Student: The target is a bacterial mRNA interferase: MVVKYTPKQKDIVYVDFNPTKGHEQKGYRPAVVISTDTFNKFTKMVIVCPITSNTKEFPTHYLLKETKQVTGSVLCEHIRSIDYEDRKVKFVEKMTDNDFSYVMSLLEACLSE

The starting nanobody, numbered sequentially like the target, is: EVQLVESGGGLVQAGGSLGLSCSASGLISKFNLMGWYRQAPGKQREFVARILSPRRAEYADTVKGRFTISRDNAKNTVYLQMNSLKPEDTAVYYCSSETPQGRIYWGQGTLVTVSS

Co-folded model of the target and the binder:
């Protein structure tokens, strides 16, 4: 049986970032979906920022404040696109608007000026 | 060493205008939630305005439409333009900087006195 999940913006998901090789990219890792629902459906891709439990002080690492299941920091500078149909993607929770607004602001700051 | 230095405070008549500035050093302000708070004598410090990006500014209800927060990222400086000032706006105004990890830095404050 195949259960199909279509990621939506602000979803926090577990996704396998491993390519076909490399042990260092172990198993599933959490990430937040940045891309819009329309983009995700149309392209069969998502744009995500990984979340790490290693919460060091760094200008583009947003420490999650309102999540209920996932703890850690969003690595805004590690933004990347993935094909979600070719990878196992599991929904965890939806990020609040407050946390998400900050993530979006950091992404804008990385790209402007 | 992080420093936030406010300037522009002073005495102004009710209905007048005043511009505050906050110069930051030891941090890159465009990655931080920059803000202004104020504290009147005998009162608790209260939120006035904060800015994440040019399109993401928030204001206390008591100052909406009269105050404008802005920033100049090249100068690492944040501004508060205060118009239509009222005696109840009299307070020490503090610049704040909150890192994405939630650490908050404060300036020393600048006094704004609005006379009737």
């Amino acid at each position: 049986m195949v259960v199909k999940y279509t990621p939506k913006q602000k979803d926090i998901v577990y996704v396998d970032f491993n390519p076909t090789k490399g042990h260092e990219q172990k198993g599933y890792r959490p990430a937040v979906v940045i891309s819009t629902d329309t983009f995700n459906k149309f392209t069969k891709m998502v744009i995500v920022c990984p979340i790490t439990s290693n919460t060091k002080e760094f200008p583009t690492h947003y420490l999650l404040k309102e999540t209920k299941q996932v703890t850690g920091s969003v690595l805004c500078e590690h933004i990347r696109s993935i094909d979600y149909e070719d990878r196992k993607v599991k929904f965890v929770e939806k990020m609040t608007d407050n946390d998400f607004s900050y993530v979006m602001s950091l992404l804008e700051a990385c790209l402007s000026e | 060493e992080v420093q936030l230095v406010e300037s522009g405070g002073g005495l102004v008549q009710a209905g007048g205008s005043l511009g505050l500035s906050c110069s930051a050093s030891g941090l890159i302000s465009k990655f931080n939630l920059m803000g202004w708070y104020r504290q009147a004598p005998g009162k608790q410090r209260e939120f006035v305005a904060r800015i994440l990006s040019p399109r993401r500014a928030e204001y206390a209800d008591t100052v909406k439409g009269r105050f404008t927060i802005s920033r100049d990222n090249a100068k690492n400086t944040v501004y508060l333009q205060m118009n239509s000032l009222k005696p109840e706006d009299t307070a020490v105004y503090y610049c704040s900087s909150e890192t994405p990890q939630g650490r908050i830095y404060w300036g020393q404050g600048t006094l704004v006195t609005v006379s009737s």

Tutor: Every structure and outcome here is a computational prediction, not a measurement.

Student: In the first trial, does the binder with Arg56 to Lys, Thr99 to Val and Pro100 to Arg retain less affinity than the starting design?

Tutor: Yes, it is predicted to retain far less. Originally, Pro100 rests against target Tyr62, Tyr102 and Leu106, Arg56 forms a salt bridge with target Glu108, and Thr99 makes little contact. The variant has no reliable placement. A long, charged arginine may suit proline's largely nonpolar site poorly, but no change is tested alone.

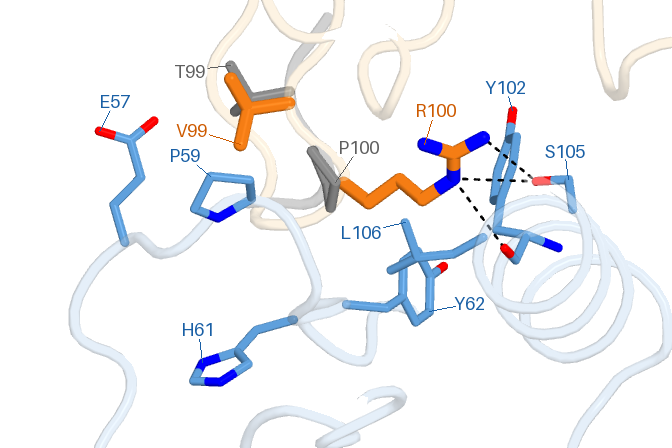
Binder Pro100 to Arg and Thr99 to Val near target Tyr62, Tyr102 and Leu106, with old side chains gray, new ones orange and target residues blue. Each close-up shows one of several predicted models, with close polar atoms joined by dashes; the text counts only contacts that most of the models share.

Student: Would Phe31 to Tyr, Leu52 to Ser and Pro54 to His disrupt binding?

Tutor: No, they enhance predicted binding, making this the running best. Tyr31 keeps phenylalanine's seat on target Pro59, Thr60, Leu106 and Ala109, and its backbone now hydrogen-bonds to target Tyr102. Ser52 gives up leucine's packing on target Tyr102 and Ser105. Where proline had no lasting contact, His54 lies against target Glu108, Ala109 and Ser112 and bonds to the backbone of Ser112 and Glu113. Binder Arg50 and Glu58 also gain hydrogen bonds. Histidine's ability to both pack and bond plausibly helps, though the credit belongs to the combination.

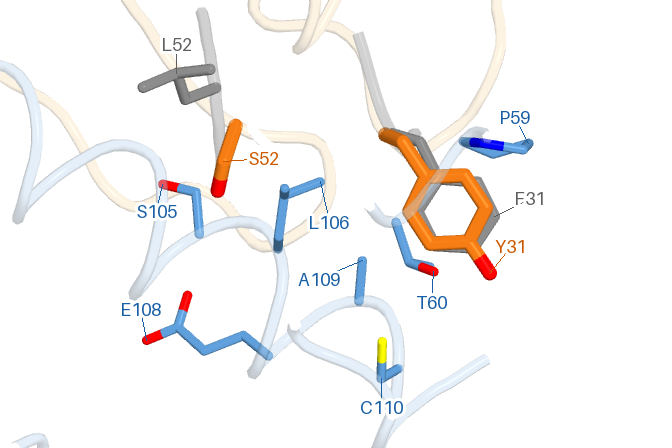
Binder Phe31 to Tyr and Leu52 to Ser near target Pro59, Ser105, Leu106 and Ala109.

Student: Does the variant with Tyr31 to Trp, Arg50 to Tyr and Arg103 to Val lose or gain affinity?

Tutor: It loses predicted affinity. The larger Trp31 keeps tyrosine's contacts and reaches target Cys110. However, Tyr50 drops arginine's hydrogen bonds to target Asn98, and Val103 cannot keep the salt bridge to target Glu57. Those polar losses may outweigh the extra packing.

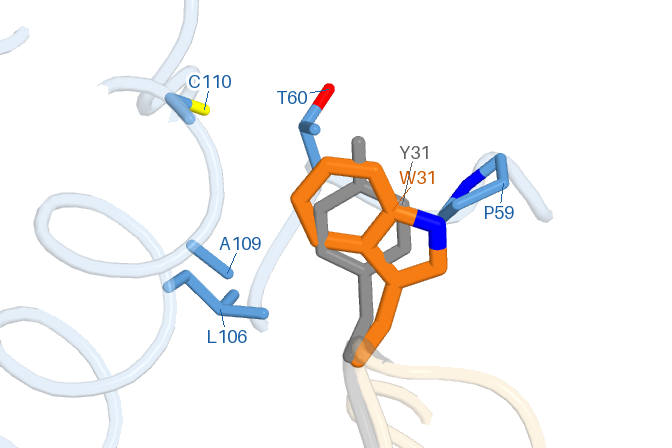
Binder Tyr31 to Trp near target Pro59, Leu106 and Cys110.

Student: Is Glu98 to Tyr with Gln101 to Arg a gain, a loss or neutral?

Tutor: A large predicted loss. In the running best, Glu98 pairs with target Lys65 and contacts Tyr102, while Gln101 hydrogen-bonds to the target backbone at Phe58 and His61. The variant's position is uncertain, so its contacts are unknown, but uncharged tyrosine cannot replace a salt bridge.

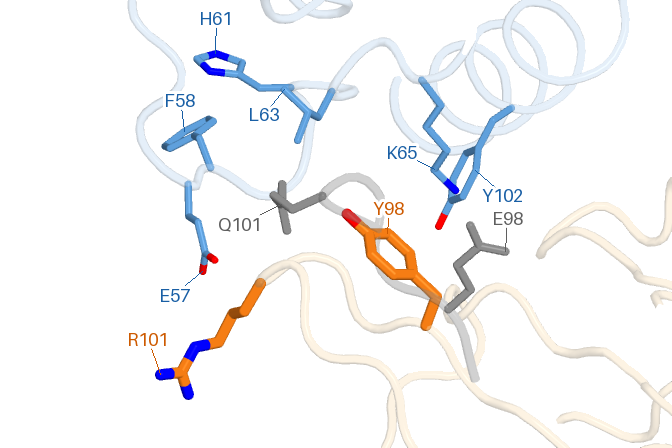
Binder Glu98 to Tyr and Gln101 to Arg, overlaid on the earlier pose, near target Glu57, Lys65 and Tyr102.

Student: What do Ser52 to Thr and Gly102 to Tyr do to binding?

Tutor: They weaken it in the prediction. Both original residues only graze the target. Thr52 finds no stable partner, while the binder's new tyrosine packs against target Tyr62, Leu63 and Lys65 and bonds to Tyr62. Yet binder Tyr31 and Leu33 each lose a contact with target Tyr102, suggesting that the new packing costs some of the existing fit.

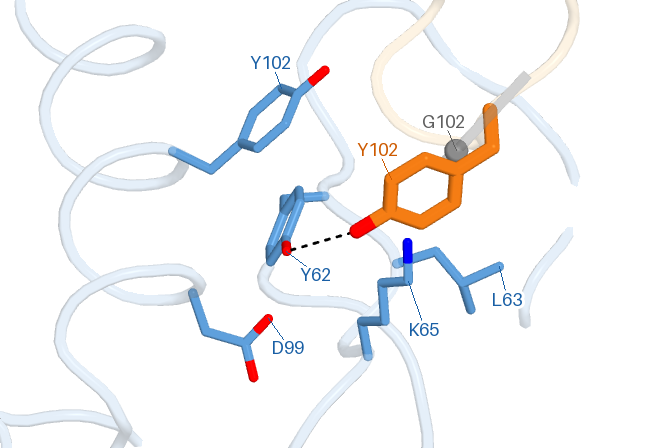
Binder Gly102 to Tyr near target Tyr62, Leu63 and Lys65.

Student: Would a variant with His54 to Arg and Pro100 to Met outcompete the running best?

Tutor: No, it is expected to lose by a wide margin. His54 holds the target's C-terminal end, and Pro100 sits against target Tyr102 and Leu106 with a backbone bond to Leu63. No dependable arrangement emerges for their replacements. Flexible chains may substitute poorly for these compact rings.

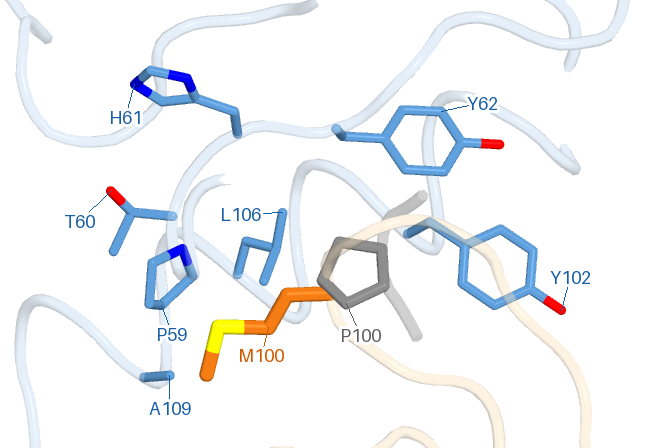
Binder Pro100 to Met near target Tyr62, Tyr102 and Leu106.

Student: With Tyr31 to Phe, Ser52 to Leu and Gln101 to Asn, does the binder retain less affinity?

Tutor: Yes, far less, as modelled. Phe31 keeps tyrosine's contacts, and Leu52 adds packing on target Ser101. The shorter Asn101 bonds to the target backbone at Thr55 instead of Phe58 and His61, while binder Arg50 loses bonds to target Asn98 and Ser101. Glutamine's reach may matter, though this trial cannot isolate it.

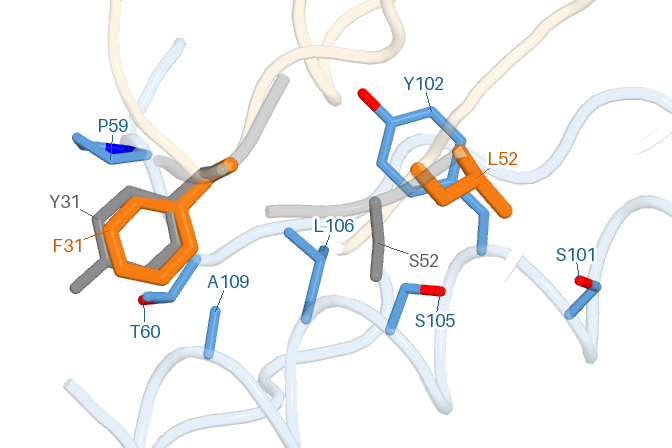
Binder Tyr31 to Phe and Ser52 to Leu near target Pro59, Ser101 and Leu106.

Student: How would you label Glu58 to Tyr with Thr99 to Leu: gain, loss or neutral?

Tutor: A computed loss. Tyr58 trades a hydrogen bond to target Ser101 for packing on Asp97, Asn98 and Ser101. Leu99 loses threonine's faint touch on target Tyr102, and binder Tyr31 loses contacts with target Tyr102 and Leu106. The added bulk may shift the interface, and new contacts from binder Arg50 and Arg56 apparently do not compensate.

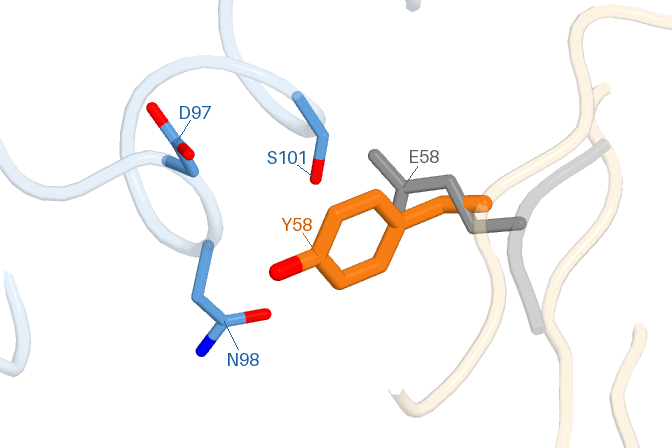
Binder Glu58 to Tyr near target Asp97, Asn98 and Ser101.

Student: What happens to binding with Tyr31 to Phe and Leu33 to Ile?

Tutor: Predicted binding weakens sharply. Phe31 again preserves the local contacts. Ile33 still leans on target Tyr102 but lacks leucine's backbone hydrogen bond to it, and binder Arg50 and His54 lose contacts too. Isoleucine branches closer to the backbone, which might disturb that bond.

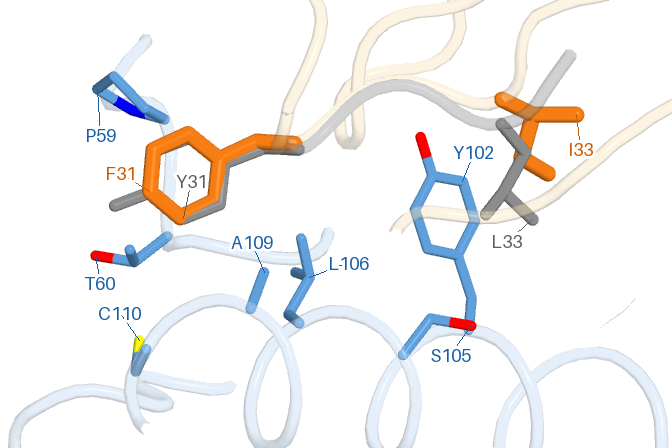
Binder Tyr31 to Phe and Leu33 to Ile near target Tyr102, Leu106 and Ala109.

Student: Would Tyr31 to Phe with His54 to Ser outcompete the running best?

Tutor: No, it is predicted to fall far behind. Phe31 has the same partners as tyrosine, but little Ser54 replaces histidine's packing and bonds to the target backbone with a bond to target Glu108. Binder Arg50 also loses bonds. Removing histidine's ring is a plausible cause, although tyrosine's hydroxyl could matter in ways the contacts do not show.

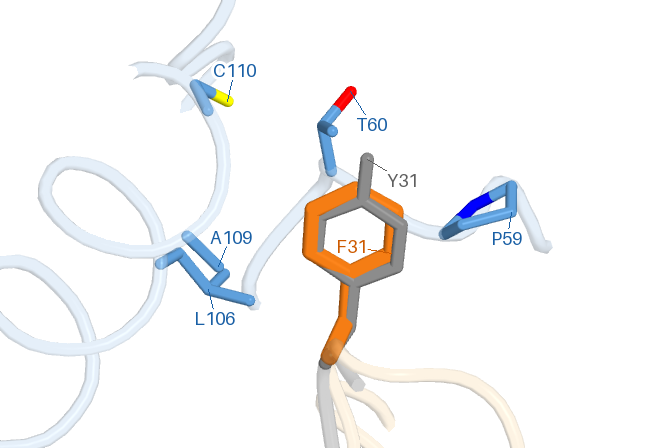
Binder Tyr31 to Phe near target Pro59, Thr60, Leu106 and Ala109.

Student: Do Tyr31 to Glu and Asn32 to Ser leave the binder with less affinity?

Tutor: Yes, much less is predicted. Glu31 touches target Ser105 and Leu106 but abandons Pro59, Thr60, Tyr102 and Ala109. Ser32 loses asparagine's marginal contact with target Tyr102. Despite some new contacts elsewhere, a carboxylate probably suits this mostly nonpolar patch poorly, since burying a charge is costly.

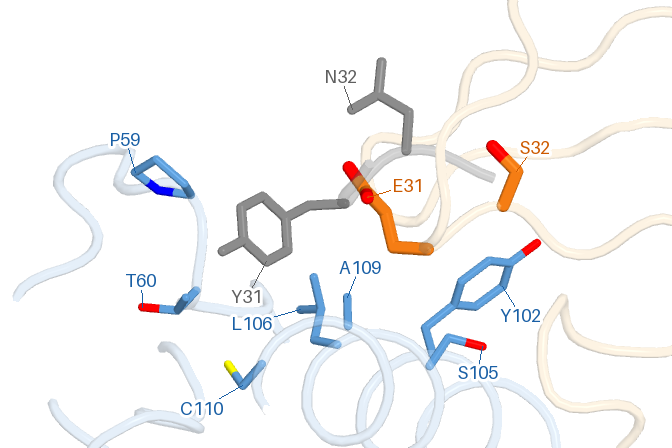
Binder Tyr31 to Glu and Asn32 to Ser near target Pro59, Tyr102, Ser105 and Leu106.

Student: Would Tyr31 to Met, Arg50 to Asn and Arg56 to His disrupt binding?

Tutor: Yes, modelled binding is severely disrupted. The changes remove the aromatic ring on target Pro59 and Leu106, the arginine bonding to target Asn98 and Ser101, and the arginine paired with target Glu108. The variant cannot be placed with confidence, so the blame cannot be divided.

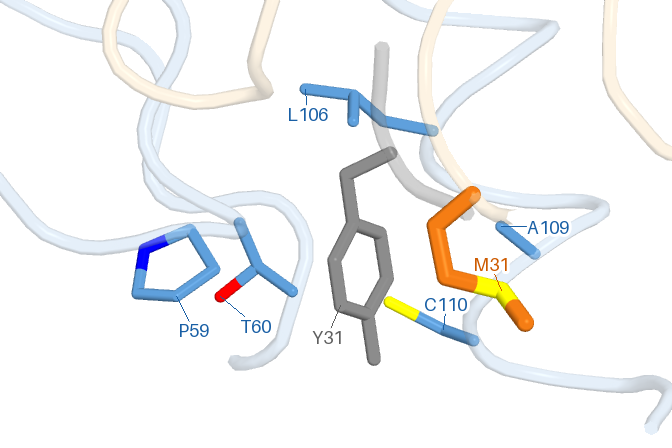
Binder Tyr31 to Met, overlaid on the earlier pose, near target Pro59, Leu106 and Ala109.

Student: Is affinity lost or gained with Glu58 to Asp and Thr99 to Ser?

Tutor: It is gained in the prediction, and this becomes the running best. The shorter Asp58 keeps the hydrogen bond to target Ser101, though binder Arg50 loses its own. Where threonine only brushed target Tyr102, Ser99 bonds to it through its backbone. Smaller side chains may let the binder settle more comfortably against this helix.

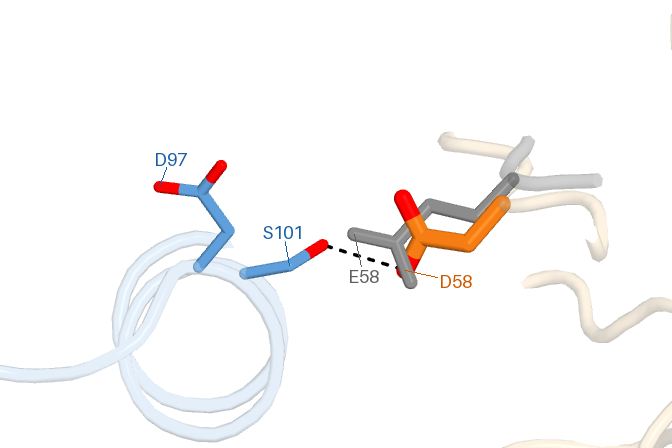
Binder Glu58 to Asp near target Asp97 and Ser101.

Student: Does Leu33 to Ile with His54 to Thr count as gain, loss or neutral?

Tutor: A large loss in predicted binding. Leu33 packs against and bonds to target Tyr102, while His54 covers target Glu108, Ala109 and Ser112. The variant's modelled complex is too uncertain to read new contacts from. Both positions also changed in earlier losing trials, which suggests they are sensitive.

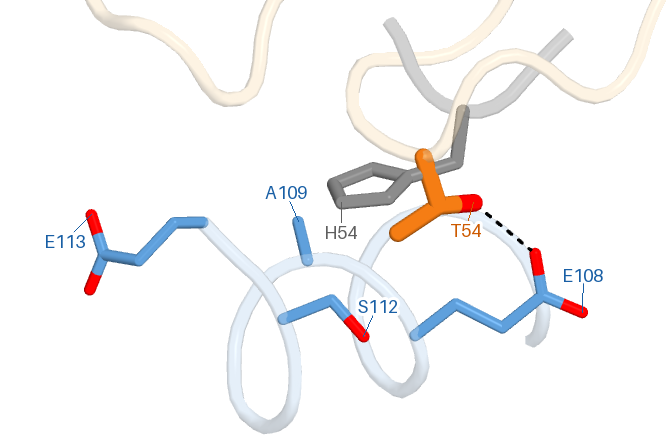
Binder His54 to Thr near target Glu108, Ala109, Ser112 and Glu113.

Student: What do Ser52 to Gly and Arg56 to Phe do to binding?

Tutor: They greatly weaken computed binding. Gly52, like serine, hardly meets the target. Phe56 packs on target Met104, Ser105 and Glu108 without arginine's salt bridge. Binder Ser53 gains contacts, but Arg50 loses its bonds to target Asn98, and His54 its packing on target Glu108. That wider rearrangement may matter more than the salt bridge.

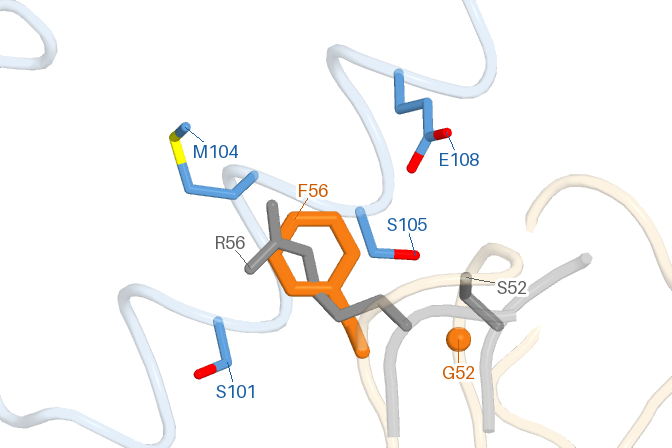
Binder Arg56 to Phe and Ser52 to Gly near target Met104, Ser105 and Glu108.

Student: Would a variant with Ser53 to Ile and Arg55 to Gly outcompete the running best?

Tutor: Yes, the prediction suggests it would, and it becomes the running best. Ser53 only skimmed target Ala109, and Arg55 had no regular partner. Neither replacement makes a lasting contact, and binder Arg56 loses its salt bridge to target Glu108. The contacts do not explain this gain.

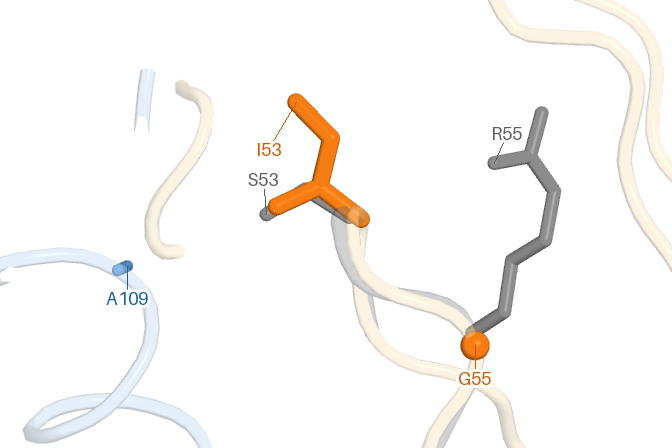
Binder Ser53 to Ile and Arg55 to Gly near target Ala109.

Student: Does the variant with Tyr31 to Gln and Ser99 to Asn retain less affinity?

Tutor: Yes, its predicted affinity is far lower. Before the changes, Tyr31 covers the target patch around Pro59 and Leu106, and both binder residues make backbone bonds to target Tyr102. Afterwards, no trustworthy placement emerges. Flexible, polar glutamine may replace the ring poorly, though Asn99 could also contribute.

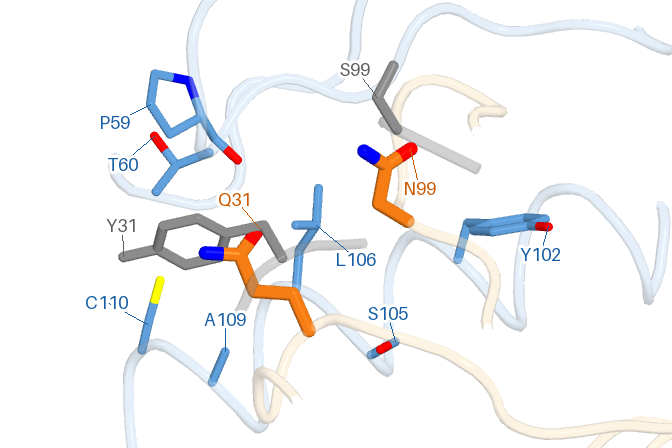
Binder Tyr31 to Gln and Ser99 to Asn near target Pro59, Tyr102 and Leu106.

Student: Which design is best overall?

Tutor: The one carrying Phe31 to Tyr, Leu52 to Ser, Ser53 to Ile, Pro54 to His, Arg55 to Gly, Glu58 to Asp and Thr99 to Ser. It is predicted to bind far better than the start, with a confidently modelled interface.

Its sequence is: EVQLVESGGGLVQAGGSLGLSCSASGLISKYNLMGWYRQAPGKQREFVARISIHGRADYADTVKGRFTISRDNAKNTVYLQMNSLKPEDTAVYYCSSESPQGRIYWGQGTLVTVSS

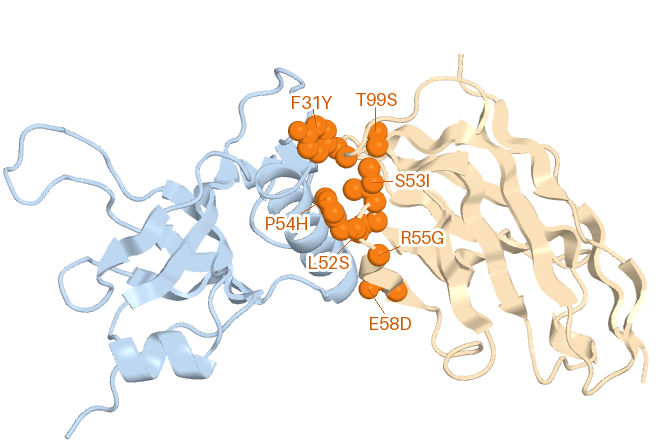
The whole final complex, with the target pale blue, the binder pale orange and side chains that differ from the start as orange spheres.

Student: What does this target want from a binder?

Tutor: The predictions favor a close fit around target Tyr102, which receives backbone hydrogen bonds from binder Tyr31, Leu33, Glu98 and Ser99. For packing, they favor tyrosine at binder position 31 against target Pro59, Thr60, Leu106 and Ala109, with leucine at 33 and compact proline at 100. His54 supplies a polar ring near the target's C-terminus, where binder Lys30 also bonds.

Around this core, they favor well-matched polar groups: binder Arg50 for target Asn98, Asp58 for target Ser101, Glu98 for target Lys65, and Gln101 for the target backbone at Phe58 and His61. Small serines suit binder positions 52 and 99, and Arg56 can pack on target Met104 and Ser105 without its salt bridge.

They disfavor variants that replace binder Tyr31, Leu33, Arg50, His54, Pro100 or Gln101, and bulky additions that gain packing while existing hydrogen bonds are lost. Because every trial combines changes, each preference at a single position remains an inference.